# Fitting a nanobody to a RelE/ParE family toxin

A surface that mixes exposed hydrocarbon with charged groups poses a double problem: a binder must cover the nonpolar patches while leaving the charges paired or in water. The site studied here, on a bacterial type II toxin-antitoxin system toxin of the RelE/ParE family, combined an acidic strand, helices of mixed character and neighbouring loops. All structures and binding effects below were predicted by models, and none is an experimental finding.

Target sequence: MENNAPFEVEILPAAQKDLKVLKPHEAQAIRAVLKLENDPMLGHVLQGSLRGVRALEFNLKGGGTYRAVDTIPGSDRVCVVFLVGPHENIYQTAERRWTALRKRL

Starting nanobody: DVQLVESGGGLVQPGGSLRLSCAASESLSRIRLLAWYRQGPGEQRELVAVIFSTGTTAYADSVKGRFTISRDNAKNMVYLLMSNLRPEDTAVYYCNRGLRPPWGQGTQVTVSS

The two are predicted to dock like this:
């Protein structure tokens, strides 16, 4: 028997701020990120300093290509999104935020 | 585990206002986000407004400046205040704690003269 309860998606305050600057596309972006509820491993696994982190690529109609950076801590069925942004230059920010976040996980 | 019940819909004239309610069966402090969606005839369900537990809000471009989402943790209620309503706002409105079944019955909003 498969446990099909959806994951909870927690969008952290910093990622909420990231989403707010995506006008007029913020609703599209939030909907894309919420797909992680049903498929929390949808994103691409990252390496090195971002081991344990995934990045979900998505397109915003009229707004280009973006990534949501997430991790799944423990067994609580919660997918934590801690960064959303355009593809370029996202990984330096992801490293900084991940370093702070993993101390609290 | 959380039941969400929509209410407050009705028939309203263009330019009018309406407040929708979403009653939660459990404490809102345990709910990371709540969102209102709407689905018009023959259309797919679209996200309209979101409120996070932090109080941060986000809106679809089509409703910005006209709709306001808010929450009252003491009453376990989330509201959607809709102002300056237009015929294209006619839809069944749903609240959800994400993008996940089961969906409630929704509440019908009809904007017509």

Residues are numbered sequentially along each chain, without an antibody numbering scheme. Initially, the binder's Arg32, Arg97 and Arg100 paired with the target's Glu8 and Glu10. Its CDR2 lay against the target's Ile11, Gln16, Lys20, Glu26 and Ile30, while CDR3 reached the target's Leu34 and Glu37. Each mutant was compared with the parent, the best design up to that point.

## 1. A58I, G98D, L99G and R100Y

This mutant ranked far worse than the parent and could not be placed confidently. It removed the CDR3 side chains that had covered the target's Leu34 and paired with its Glu8, and introduced an acid near its Glu37. Lost packing and charge repulsion were both plausible causes.

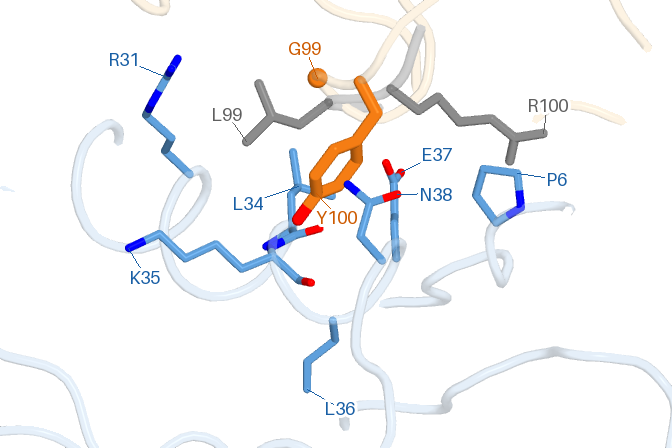
R100Y and L99G overlaid on the parent's pose near target Pro6, Leu34 and Glu37, with old side chains gray, new ones orange and target residues blue. These views use one predicted model apiece and draw its polar contacts as dashes; the text goes by what most predictions agree on, which may be fewer bonds.

## 2. F52E, T57S, Y59V and L99R

Together these mutations ranked far worse, leaving the pose uncertain. In the parent, binder Phe52 had rested on target Ile11, Gln16 and Ile30, and binder Leu99 on target Arg31 and Leu34. Charges probably suited neither position, although no single mutation could be blamed.

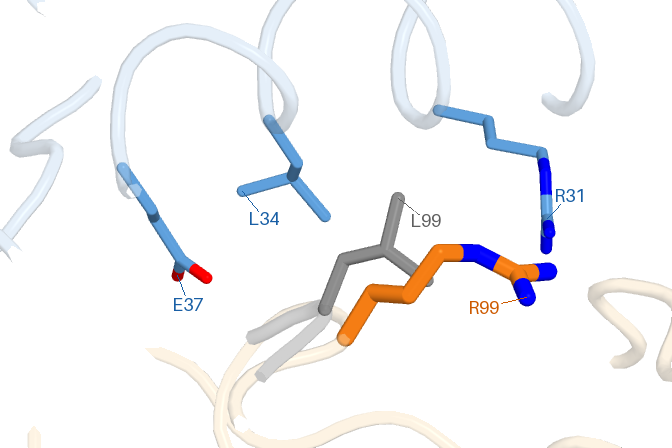
L99R overlaid on the parent's pose beside target Arg31, Leu34 and Glu37.

## 3. R32Y, F52L, Y59F and G98H

The mutant ranked far worse and adopted a different pose. Binder residue 32 abandoned its salt bridge with target Glu10 and, as tyrosine, hydrogen-bonded to target Glu26. Binder Leu52 lay on target Glu26 and Ile30, while binder Phe59 lost steady contact. The new contacts apparently did not compensate for the old.

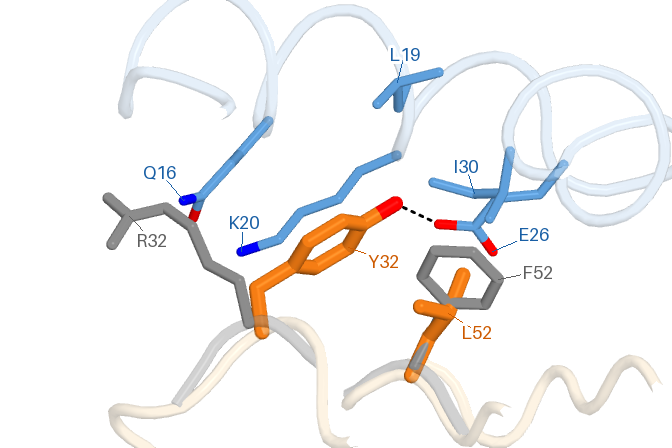
R32Y and F52L near target Gln16, Lys20, Glu26 and Ile30, with the parent overlaid on the new pose.

## 4. T54S, T56D, L99W and R100S

A far worse ranking followed these mutations. Binder Ser54 and Trp99 preserved their predecessors' contacts. Binder Asp56 exchanged a hydrogen bond to target Gln16 for a salt bridge with target Lys20, which lost its bond to the backbone of binder Thr57. Binder Ser100 hydrogen-bonded to target Glu37 and Asn38 but could not pair with target Glu8, possibly a costly trade.

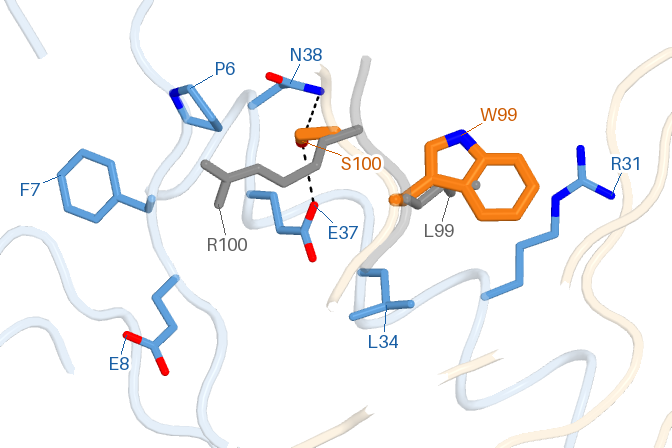
R100S and L99W beside target Glu8, Leu34, Glu37 and Asn38.

## 5. F52L, T54S, R97N and G98L

This combination ranked far worse, with no reliable pose. It shrank the binder's nonpolar contact at position 52, removed the charge with which binder Arg97 had met target Glu8, and added bulk near target Leu34. Any of these could have contributed.

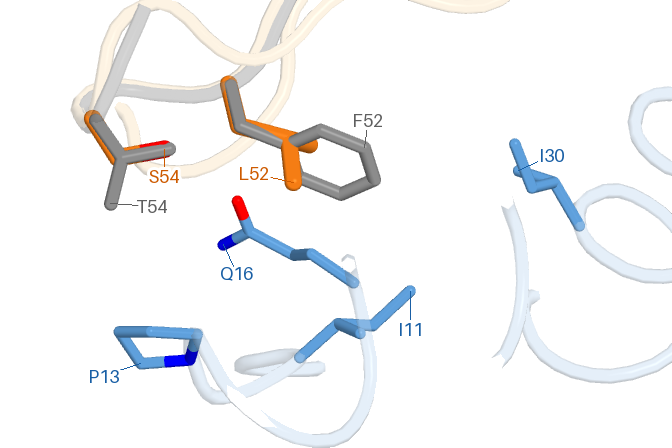
F52L and T54S overlaid on the parent's pose near target Ile11, Gln16 and Ile30.

## 6. R32K, F52L, L99P and R100H

The mutant ranked far worse, and its placement was unresolved. Proline lacks the backbone NH that binder Leu99 may have used to bond with target Glu37. Histidine, being mostly neutral, was also a doubtful substitute for the arginine paired with target Glu8.

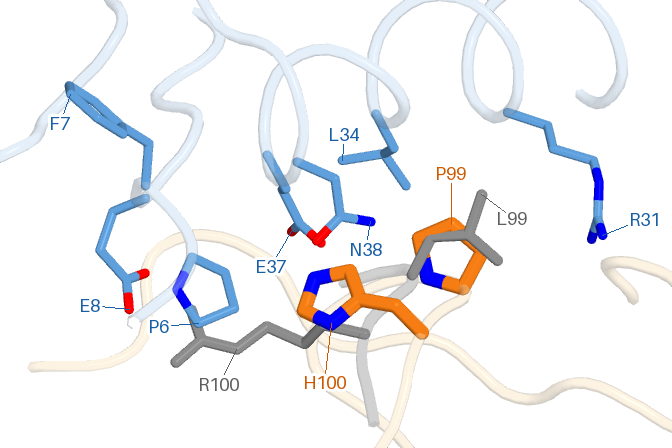
L99P and R100H overlaid on the parent's pose near target Glu8, Leu34 and Glu37.

## 7. R32K

Alone, R32K ranked better and became the parent. This CDR1 lysine kept the salt bridge and packing with target Glu10 but no longer rested on target Glu8. The contacts did not explain the gain, though the result suggested that mutant 6 had suffered from its other mutations.

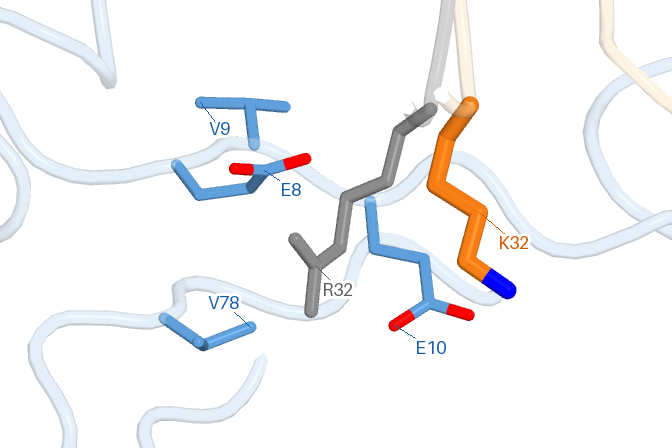
R32K beside target Glu8, Val9 and Glu10.

## 8. R30G

R30G left the ranking essentially unchanged and was not retained. Neither arginine nor glycine at this CDR1 position touched the target steadily, consistent with a side chain outside the interface.

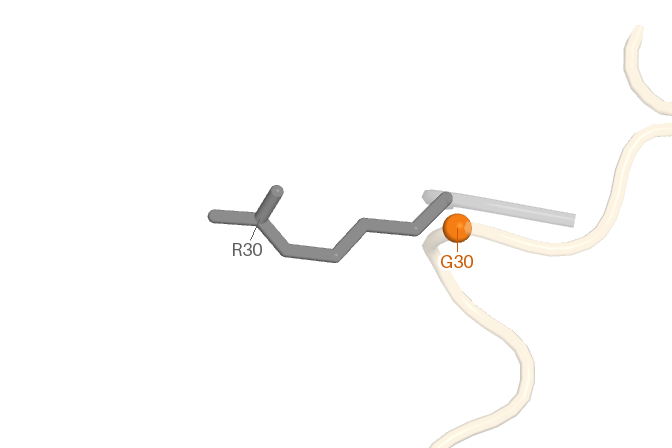
R30G, with no target residue close enough to be drawn.

## 9. F52L, Y59W, R97K and L99M

These mutations ranked far worse and shifted the pose. Binder Leu52 missed target Ile11, and binder Lys97 failed to maintain the salt bridge with target Glu8. Binder Met99 moved from target Leu34 toward Pro6, while binder Trp59 settled on target Ala27. Even chemically conservative substitutions could, in combination, rearrange the interface.

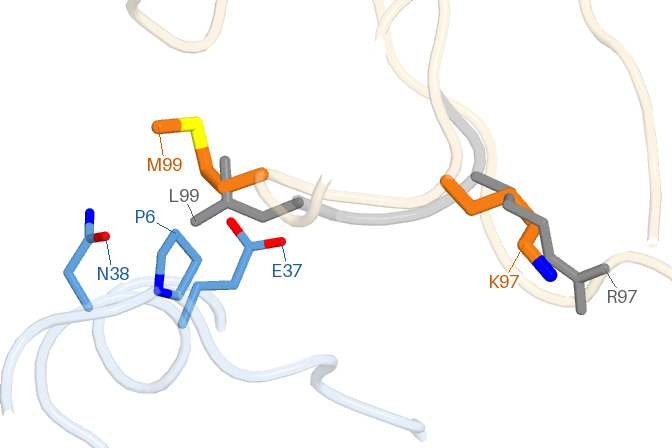
L99M and R97K near target Pro6, Glu37 and Asn38, with the parent overlaid on the new pose.

## 10. G98V

By itself, G98V ranked far worse, and no dependable pose emerged. The CDR3 glycine had only grazed target Leu34 and Glu37. It probably provided clearance or a backbone conformation unavailable to larger residues, which would also fit the results with aspartate, histidine and leucine there.

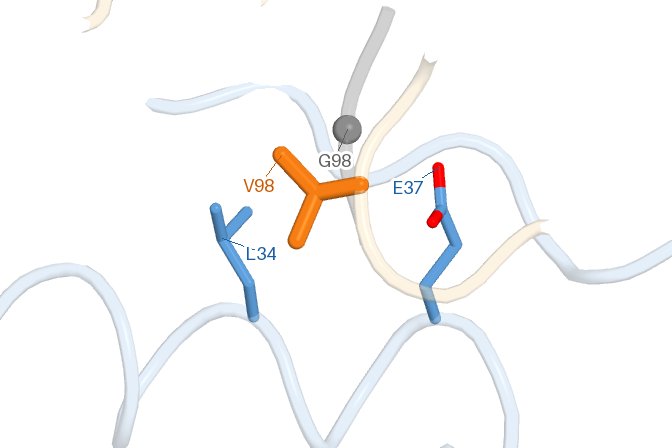
G98V beside target Leu34 and Glu37.

## 11. L33W, Y59E, R100L and P101G

The set ranked far worse and yielded no trustworthy placement. Binder Arg100 had paired with target Glu8 and Glu37, which leucine could not do. Tryptophan may also have crowded target Leu34, and the new glutamate may have repelled target Glu26.

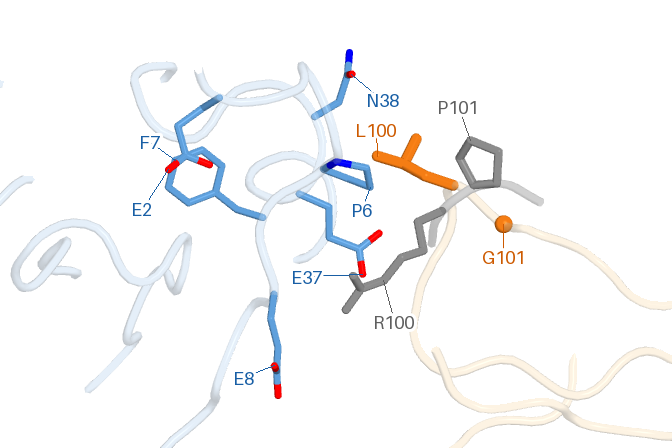
R100L and P101G near target Pro6, Glu8 and Glu37.

## 12. P101L

P101L ranked worse than the parent. Neither residue contacted the target steadily, so the cause was probably indirect: proline restricts the backbone and may have helped position the binder's adjacent Arg100.

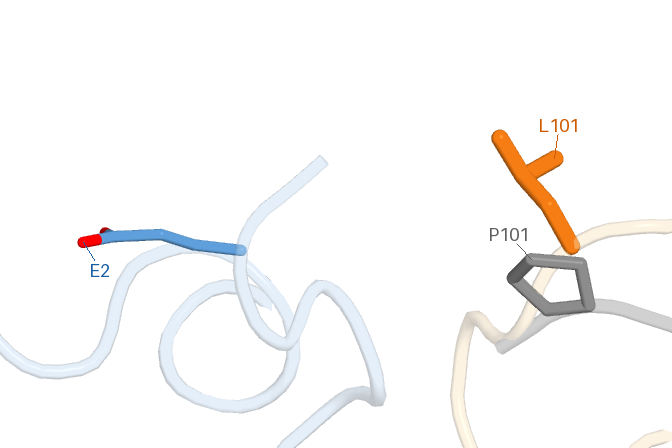
P101L near target Glu2.

## 13. T54Y

With T54Y, the design ranked far worse. The CDR2 threonine had hydrogen-bonded to target Gln16, whereas tyrosine lay against target Pro13 instead. Although both residues carry a hydroxyl, the long aromatic side chain apparently placed it beyond its partner.

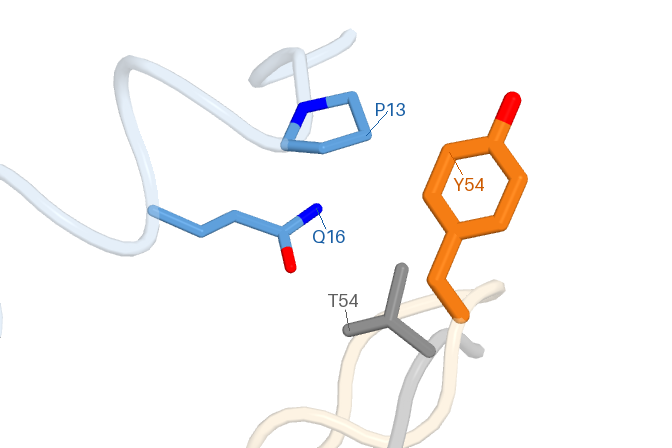
T54Y beside target Pro13 and Gln16.

## 14. A58H

A58H ranked worse. Alanine had touched only target Glu26; histidine hydrogen-bonded to it and also reached target Leu19, Lys20 and Ile30. However, the binder's Phe52, Thr54 and Thr56 each lost some packing, suggesting that the ring displaced its CDR2 neighbours.

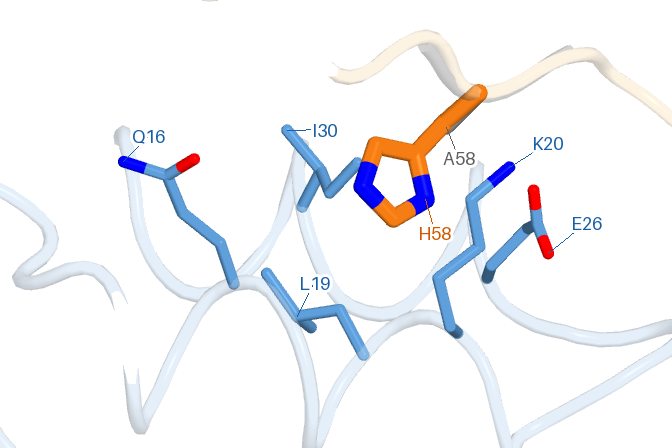
A58H among target Leu19, Lys20, Glu26 and Ile30.

## 15. F52I

The single mutation F52I ranked far worse and left the binding mode uncertain. Phenylalanine had spanned target Ile11, Gln16 and Ile30. Since isoleucine is also nonpolar, the ring's reach and flat shape probably mattered, in agreement with the leucine and glutamate mutants.

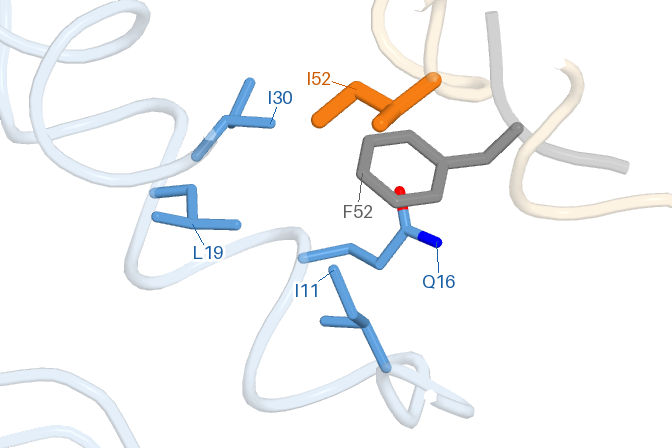
F52I among target Ile11, Gln16, Leu19 and Ile30.

## 16. T54P, T56V, L99S and P101F

This mutant ranked far worse, without a convincing pose. It removed the CDR2 hydroxyls available to target Gln16 and replaced the binder's Pro101. Either change offered an explanation, and the effect of L99S could not be separated.

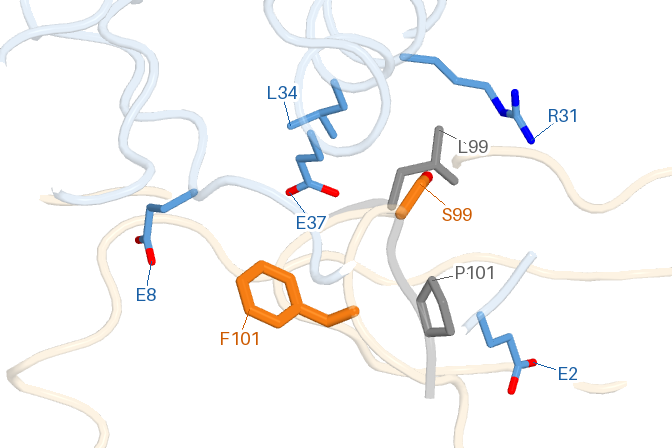
L99S and P101F overlaid on the parent's pose near target Glu8, Leu34 and Glu37.

## 17. L28I, T54N, A58S and L99S

These mutations ranked better, and all were retained. Binder Asn54 preserved the hydrogen bond to target Gln16, and binder Ser58 added one to target Glu26 with little extra bulk. Binder Ser99 lost target Arg31 but kept the packing on target Leu34 and the backbone bond to target Glu37. Binder Ile28, like the leucine before it, made no steady contact.

Elsewhere, binder Lys32 gained a backbone bond to target Glu8, although binder Phe52 left target Ile30 and binder Lys64 approached the like-charged target Lys23. The gain could not be assigned to one mutation.

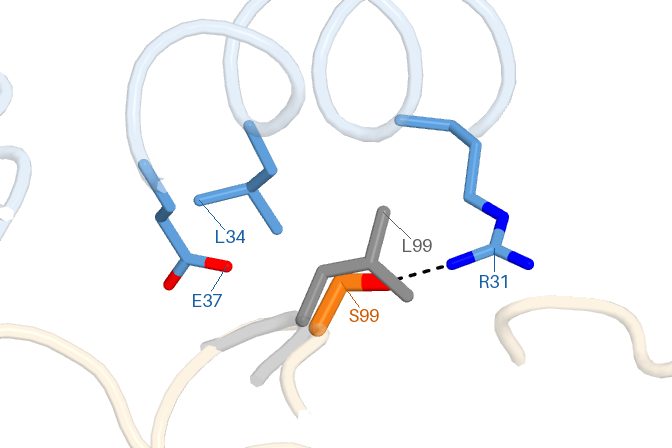
L99S beside target Arg31, Leu34 and Glu37.

## What the predictions favored

Mutant 17 was the best design overall. Carrying L28I, R32K, T54N, A58S and L99S, it ranked better than the start and had a confidently predicted interface.

Final nanobody: DVQLVESGGGLVQPGGSLRLSCAASESISRIKLLAWYRQGPGEQRELVAVIFSNGTTSYADSVKGRFTISRDNAKNMVYLLMSNLRPEDTAVYYCNRGSRPPWGQGTQVTVSS

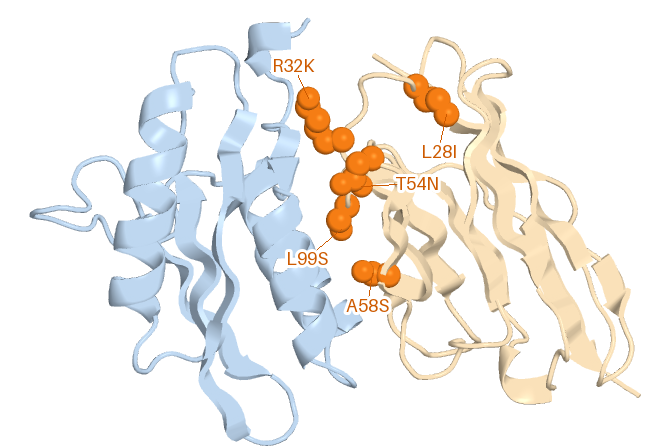
The final complex, with the target pale blue, the binder pale orange and side chains that differ from the start shown as orange spheres.

The predictions favored positive binder residues facing the target's acids: Lys32 at Glu10, Arg97 at Glu8 and Arg100 at Glu37, although the arginines were only ever replaced in combination. They favored an aromatic ring at binder position 52 over target Ile11 and Gln16, with the binder's Leu33, Leu47 and Val50 covering target Leu34, Ala27 and Ile30.

Compact polar side chains suited binder positions 54 and 56, facing target Gln16, and position 58, facing target Glu26, which also paired with binder Lys64. Binder position 99 accepted leucine or serine, both with a backbone bond to target Glu37. The changes to avoid were rings at binder positions 54 and 58, a smaller aliphatic residue in place of Phe52, and replacement of Gly98 or Pro101, which seemed to matter for loop shape despite making little or no contact.